# Nanobody variants against holo-[acyl-carrier-protein] synthase

The nanobody covered a mixed surface on holo-[acyl-carrier-protein] synthase from Bacilli: nonpolar side chains from the N-terminal strand and a helix, an acidic patch, and a polar loop. All structures and binding effects described here came from computation rather than measurement.

Target sequence: MILGVGTDLVEINRIKNNYLRLAERVLTDKELKLFSEFQNEKRKLEYLAGRFAAKEAYAKALGTGIGDVSFKDIEVLHDELGKPYINVQNDTKVHLSISHTEQYAIAFVIIEK

Starting nanobody sequence: EVQLVESGGGLVKPGGSLRLSCAASGFTFSSKTMAWFRQAPGKEREFVSAINTGGSTYYADSVKGRFTISRDNAKNSLYLQMNSLRAEDTAVYYCARIVFVQGNPDFILPLYWGQGTLVTVSS

Backbone model:
Amino acid sequence: MILGVGTDLVEINRIKNNYLRLAERVLTDKELKLFSEFQNEKRKLEYLAGRFAAKEAYAKALGTGIGDVSFKDIEVLHDELGKPYINVQNDTKVHLSISHTEQYAIAFVIIEK
Amino acid sequence: EVQLVESGGGLVKPGGSLRLSCAASGFTFSSKTMAWFRQAPGKEREFVSAINTGGSTYYADSVKGRFTISRDNAKNSLYLQMNSLRAEDTAVYYCARIVFVQGNPDFILPLYWGQGTLVTVSS
């Protein structure tokens, strides 16, 4: 049973000027560790925009938006093949897809039970 | 780091009372919906009670009228007053931080769990 669906589109230029502050507010400790390992700004921005979009999409799928669930409550990891997934401590199945261009990142989330 | 630490479990006779506490840290407690769950031996973890940010309370049918959930936002603490205890209330009780999916209290999604505290109701 599908509990909710969410999507979010992030314009990378809107986060560029203060992206380090945004990263500190949005990313979990594990996500920040990987973020800090990227050597160039383009990769940092793509990663951050993708995670930001994914977390917004997840919160929309829950029907709460960011508020009841905070950005740091949502952890987006990757599997051995590099595919992103949302790490949950419950019995839901969370489907996540992230795409980006040079200008945008988009995320799509389905939560089913 | 989000931490939920339960206390107050123990052995009690049927008809007795216990009060469980949960100390929360690592998040803004006053802005989050909190809940108690329990897991009896050999059974799945089940919902007991929840309290939202506005103080509205929710109870499983099996505990209504016997259990009272409350919160103290100044102390970052969640409580469960359990009265008229029965043998079937024997379980490990867990503090949880939850959301209501789509704002519906019938769809409860736990985000974080405590370690649990054991309640045994026995003669």

Numbering is sequential along each chain, not by an antibody scheme. Most starting contacts came from the nanobody's third complementarity-determining region (CDR3). Each trial was compared with the working design, the best variant up to that point, and replacements were carried forward only where stated.

Trial 1. The CDR3 variant Tyr112→Asp had far lower predicted affinity than the working design. The tyrosine had packed against and hydrogen-bonded to target Asp73, whereas the variant could not be placed reliably on the target. Removing the ring and setting one carboxylate near another probably both contributed.

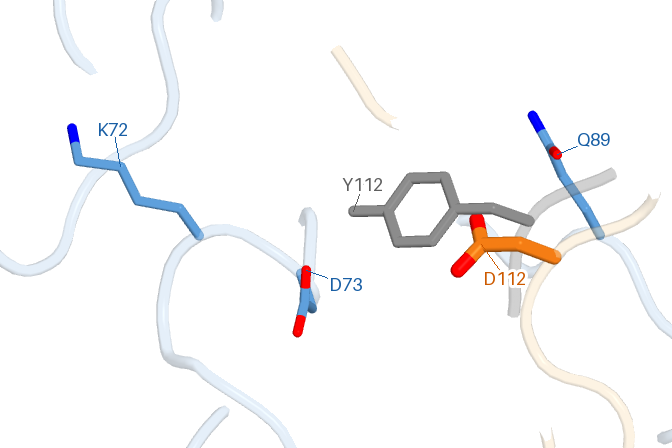
Tyr112→Asp is shown with target Lys72, Asp73 and Gln89, with the old side chain gray, the new one orange and target residues blue. These views use one predicted model apiece and draw its polar contacts as dashes; some don't hold up in repeat predictions, and the text doesn't count them.

Trial 2. Against the working design, Lys32→Tyr in CDR1 was expected to lose heavily on binding. The lysine had rested against target Asp68, and no dependable binding mode emerged with tyrosine. A flexible, positive side chain may suit this acidic patch better than a bulky neutral ring.

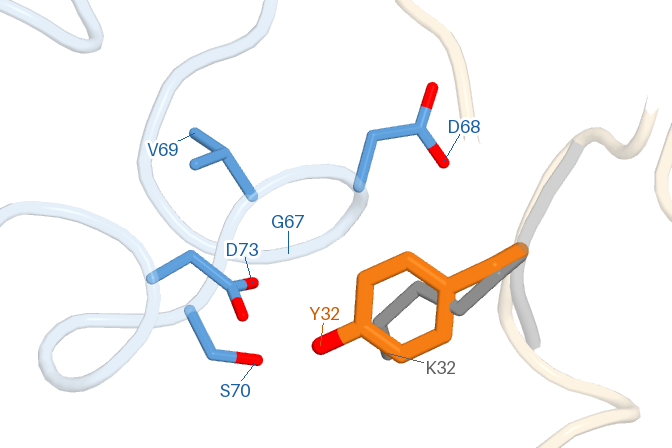
Lys32→Tyr is overlaid on the earlier design's pose, near target Asp68, Ser70 and Asp73.

Trial 3. In the models, Leu109→Lys in CDR3 appeared to compromise binding severely. Leucine had lain against target Asn90 and Thr92, while the variant's position on the target was uncertain. Although those neighbors are polar, neither offers a countercharge, so partly burying a lysine could be costly.

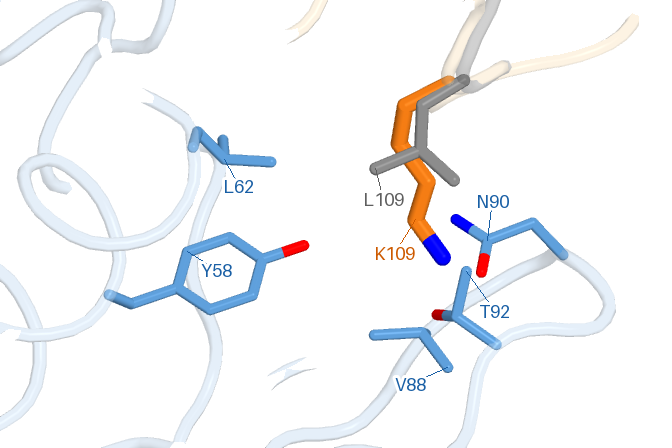
Leu109→Lys is overlaid on the earlier design's pose, near target Leu62, Asn90 and Thr92.

Trial 4. Pro110→Leu in CDR3 was predicted to leave binding about unchanged. The proline's backbone had hydrogen-bonded to target Asn90, which leucine only grazed. Neither that bond nor the rigid ring seemed essential here, but the working design kept proline.

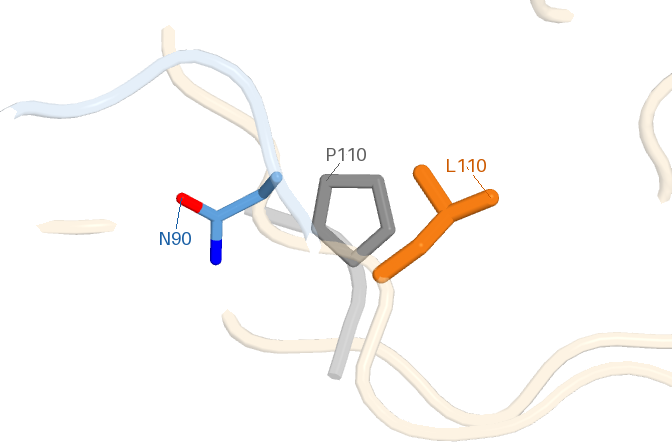
Pro110→Leu is shown beside target Asn90.

Trial 5. Computed affinity was much lower for the CDR3 variant Phe100→Asp. Phenylalanine had only brushed target Leu62 and Thr64, yet the variant yielded no convincing complex. Such light contacts did not explain the loss; the ring may have supported the loop's shape, or the added charge may have been unfavorable.

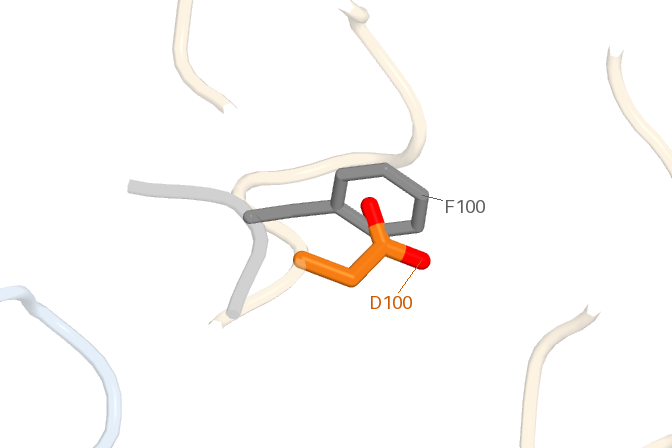
Phe100→Asp is overlaid on the earlier design's pose, with no target residue close enough to draw.

Trial 6. Together, Pro110→Thr, Leu111→Ser and Tyr112→Leu in CDR3 were expected to fall far behind the working design on binding. The original residues had, respectively, bonded to target Asn90, skimmed Val69 and Gln89, and engaged Asp73. The variant had no well-defined placement. Losing the tyrosine was a plausible cause, but this trial did not separate the replacements.

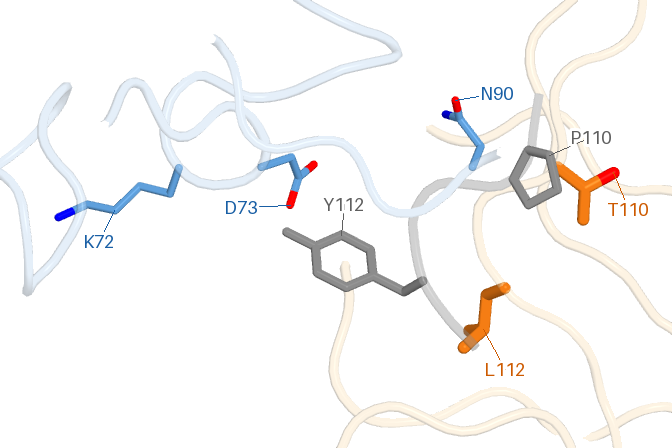
Pro110→Thr and Tyr112→Leu are shown with target Lys72, Asp73 and Asn90.

Trial 7. Combining Phe100→Lys, Leu111→Met and Tyr112→Arg in CDR3 appeared to reduce modelled binding sharply. Of the original residues, only the tyrosine had made firm contact, with target Asp73, and the new contacts could not be assigned reliably. Extra positive charge apparently did not make up for the side chains removed, despite the acidic patch.

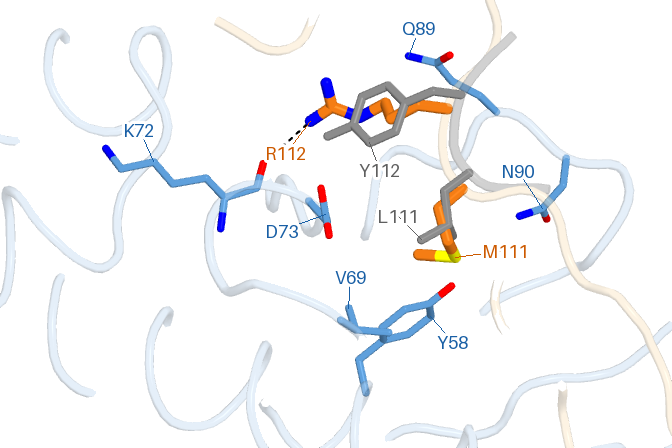
Tyr112→Arg and Leu111→Met are shown with target Val69, Asp73 and Gln89.

Trial 8. Phe107→Leu in CDR3 was predicted to strengthen binding and entered the working design. Phenylalanine had packed against Met1 and Leu3 on the target's N-terminal strand, whereas leucine touched them only lightly. The position stayed nonpolar, matching its partners, but the reduced contact did not explain the gain.

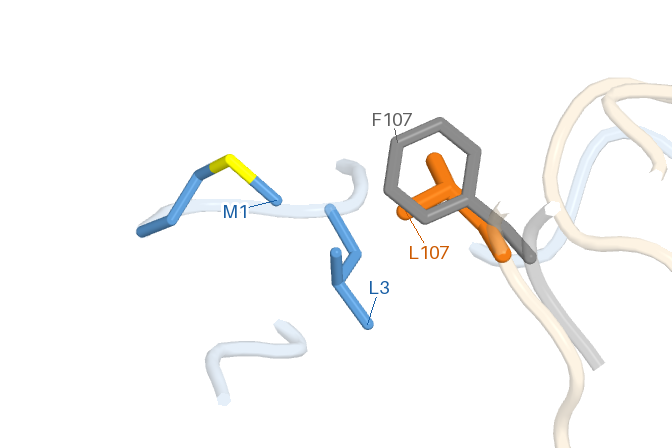
Phe107→Leu is shown beside target Met1 and Leu3.

Trial 9. The CDR3 variant Leu109→Val had higher predicted affinity and was carried forward. Its packing shifted from target Asn90 and Thr92 to the helical Leu62. Binder Pro110 also settled against target Asn90, while binder Gln102 lost its hydrogen bond to the backbone of target Leu3. Pairing the compact valine with a nonpolar partner, along with the new proline packing, may have outweighed that loss.

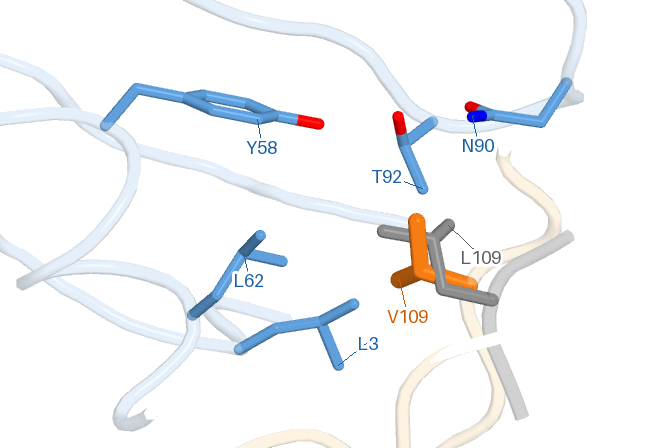
Leu109→Val is shown with target Leu62, Asn90 and Thr92.

Trial 10. Against the working design, Arg97→Asn in CDR3 was expected to lose on binding by a wide margin. Arginine had formed a salt bridge with target Asp73 and a hydrogen bond to the Asp68 backbone; the shorter, neutral asparagine made no lasting contact. Binder Lys32 took up equivalent interactions and also bonded to target Ser70, but this apparently could not substitute for the arginine.

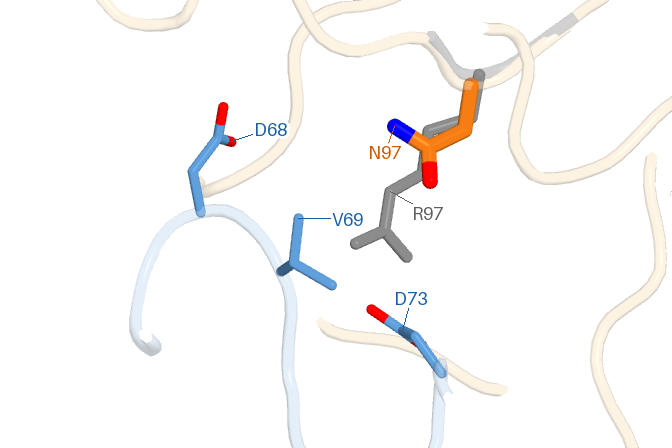
Arg97→Asn is shown with target Asp68, Val69 and Asp73.

Trial 11. In the models, Val101→Ile in CDR3 appeared to compromise binding. Valine by then lay against both Leu3 and Leu62 of the target, while isoleucine retained only Leu3. Both side chains are nonpolar and β-branched, so the extra carbon probably disturbed a close fit between strand and helix.

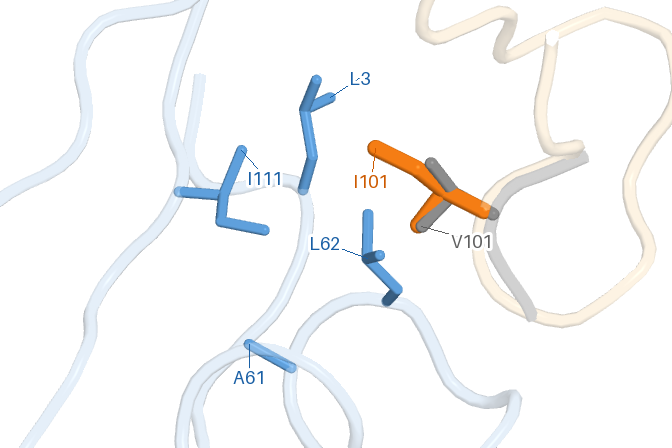
Val101→Ile is shown with target Leu3, Ala61 and Leu62.

Trial 12. Thr53→Ser in CDR2, with Gln102→Asn and Leu107→Phe in CDR3, was predicted to strengthen binding, and all were retained. Position 53 had no persistent target contact before or after. Asn102 kept the backbone-to-backbone hydrogen bond with target Leu62 but lacked glutamine's bond to the Ala61 backbone. The restored Phe107 covered target Met1 and Leu3, where leucine had by then packed against Leu3 alone. That broader contact may have helped, but leucine had been preferred in trial 8, and no single replacement could be credited.

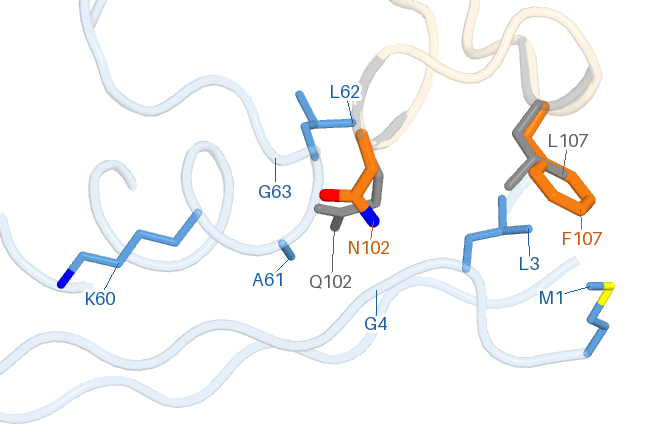
Gln102→Asn and Leu107→Phe are shown with target Met1, Leu3, Ala61 and Leu62.

Trial 13. Computed affinity was lower for the CDR3 variant Val109→Trp. Tryptophan kept valine's contact with target Leu62, hydrogen-bonded to Tyr58, and reached target Asn90, Lys93, Val94 and Ile111. However, binder Pro110 lost its bond and packing with target Asn90, and binder Leu111 lost its packing against target Val69. The large ring seemed to gain contacts at its neighbors' expense.

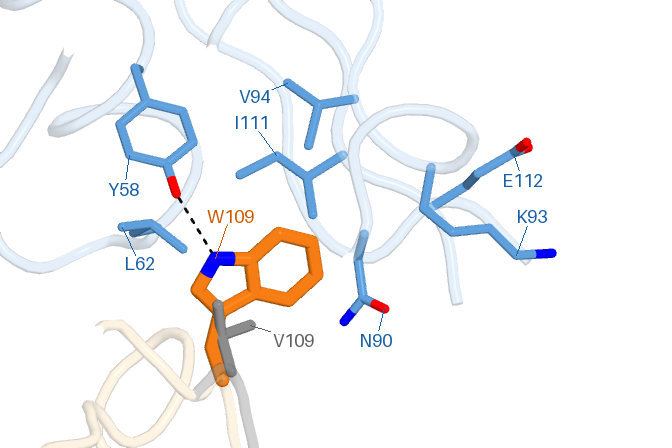
Val109→Trp is shown with target Tyr58, Leu62, Asn90, Lys93, Val94 and Ile111.

Trial 14. Tyr112→Arg on its own was expected to trail the working design badly on binding. Arginine still lay against target Asp73, but its hydrogen bonds went to the backbone of Lys72 and Asp73, replacing the tyrosine's bond to the Asp73 side chain. Geometry therefore seemed to matter more here than complementary charge.

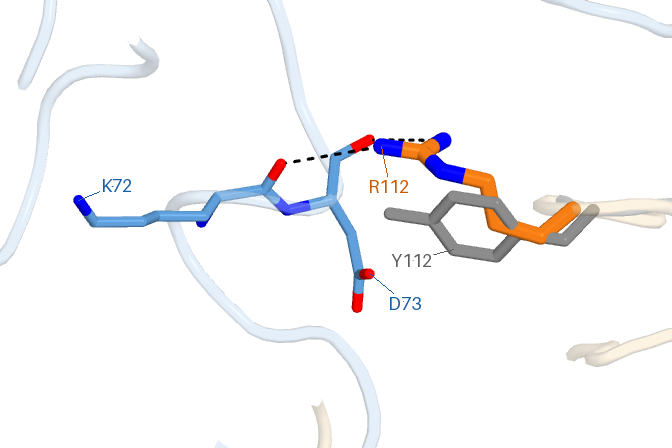
Tyr112→Arg is shown beside target Lys72 and Asp73.

Trial 15. Ser31→Arg in CDR1, with Arg97→Tyr and Pro110→Gln in CDR3, appeared to impair modelled binding greatly. Serine had scarcely reached target Asp68, arginine had held Asp68 and Asp73, and proline had engaged Asn90. No credible arrangement of the new complex was found. Removing the Arg97 salt bridge was a possible cause, consistent with trial 10, though the other replacements may have contributed.

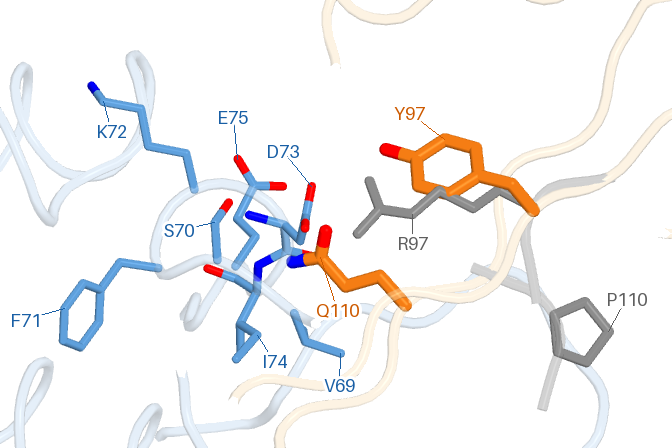
Arg97→Tyr and Pro110→Gln are overlaid on the earlier design's pose, with target Val69, Ser70 and Asp73.

Trial 16. Val99→Trp in CDR3 was predicted to weaken binding drastically. Valine had sat against target Leu62, and the variant could not be positioned with confidence. The space beside this helix was probably too tight for an indole ring.

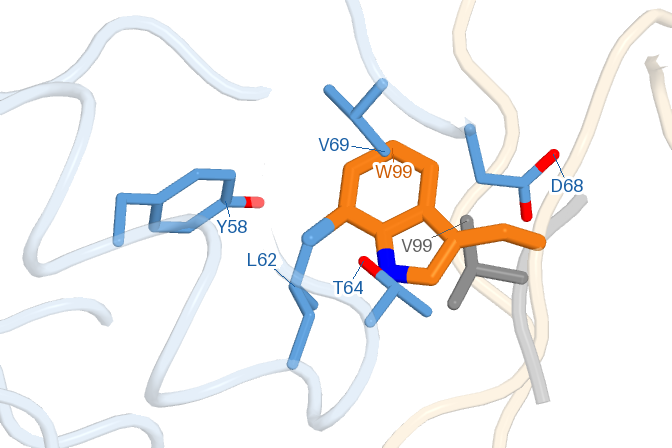
Val99→Trp is shown with target Tyr58, Leu62 and Val69.

Trial 17. The variant carrying Tyr112→Leu alone had far lower predicted affinity. Leucine kept neither the hydrogen bond nor the packing with target Asp73 and found no stable alternative. Taken with the aspartate and arginine results, this suggested that the position favored a flat ring tipped with a hydrogen-bond donor.

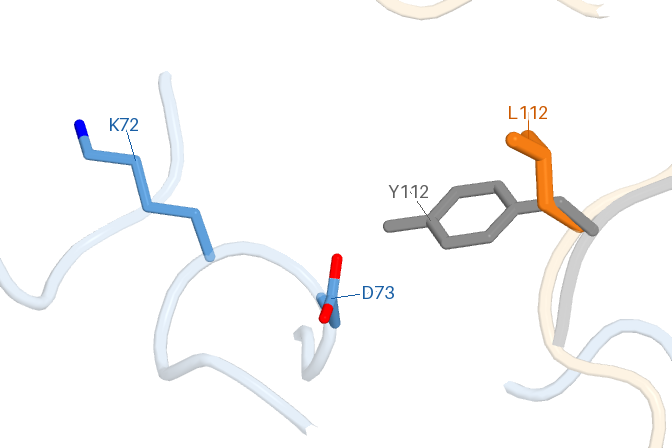
Tyr112→Leu is shown beside target Lys72 and Asp73.

The best design overall came from trial 12 and was predicted to bind far better than the start. It differed by Thr53→Ser, Gln102→Asn and Leu109→Val, and its interface was modelled with confidence.

Final nanobody sequence: EVQLVESGGGLVKPGGSLRLSCAASGFTFSSKTMAWFRQAPGKEREFVSAINSGGSTYYADSVKGRFTISRDNAKNSLYLQMNSLRAEDTAVYYCARIVFVNGNPDFIVPLYWGQGTLVTVSS

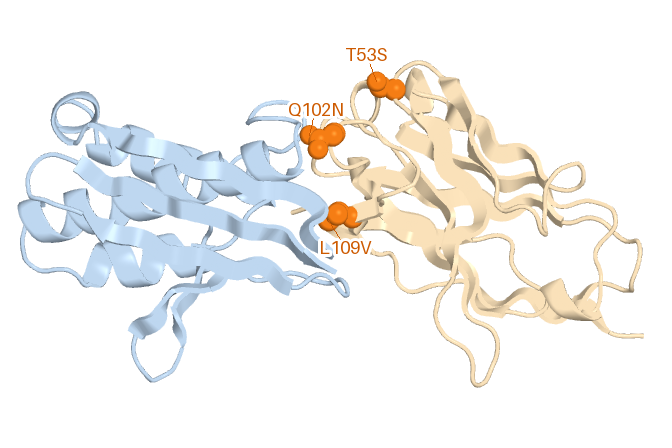
The whole final complex is shown with the target pale blue, the binder pale orange and side chains that differ from the start as orange spheres.

The predictions favored a binder whose CDR3 combined specific polar contacts with closely fitted nonpolar ones. At the acidic patch, they favored the long, positive Arg97 for target Asp73 and the Asp68 backbone, and the ring and hydroxyl of Tyr112 for Asp73. Around target Leu62, they favored compact valines at binder positions 99, 101 and 109, alongside a backbone hydrogen bond from position 102. A nonpolar residue at 107 covered target Met1 and Leu3, while binder Pro110, Leu111 and framework Trp113 met target Asn90, Val69 and Gln89, respectively. The predictions argued against enlarging the valines, replacing Arg97 or Tyr112, introducing charge at 100 or 109, or exchanging Lys32 for tyrosine. Additional contacts did not by themselves mean stronger predicted binding.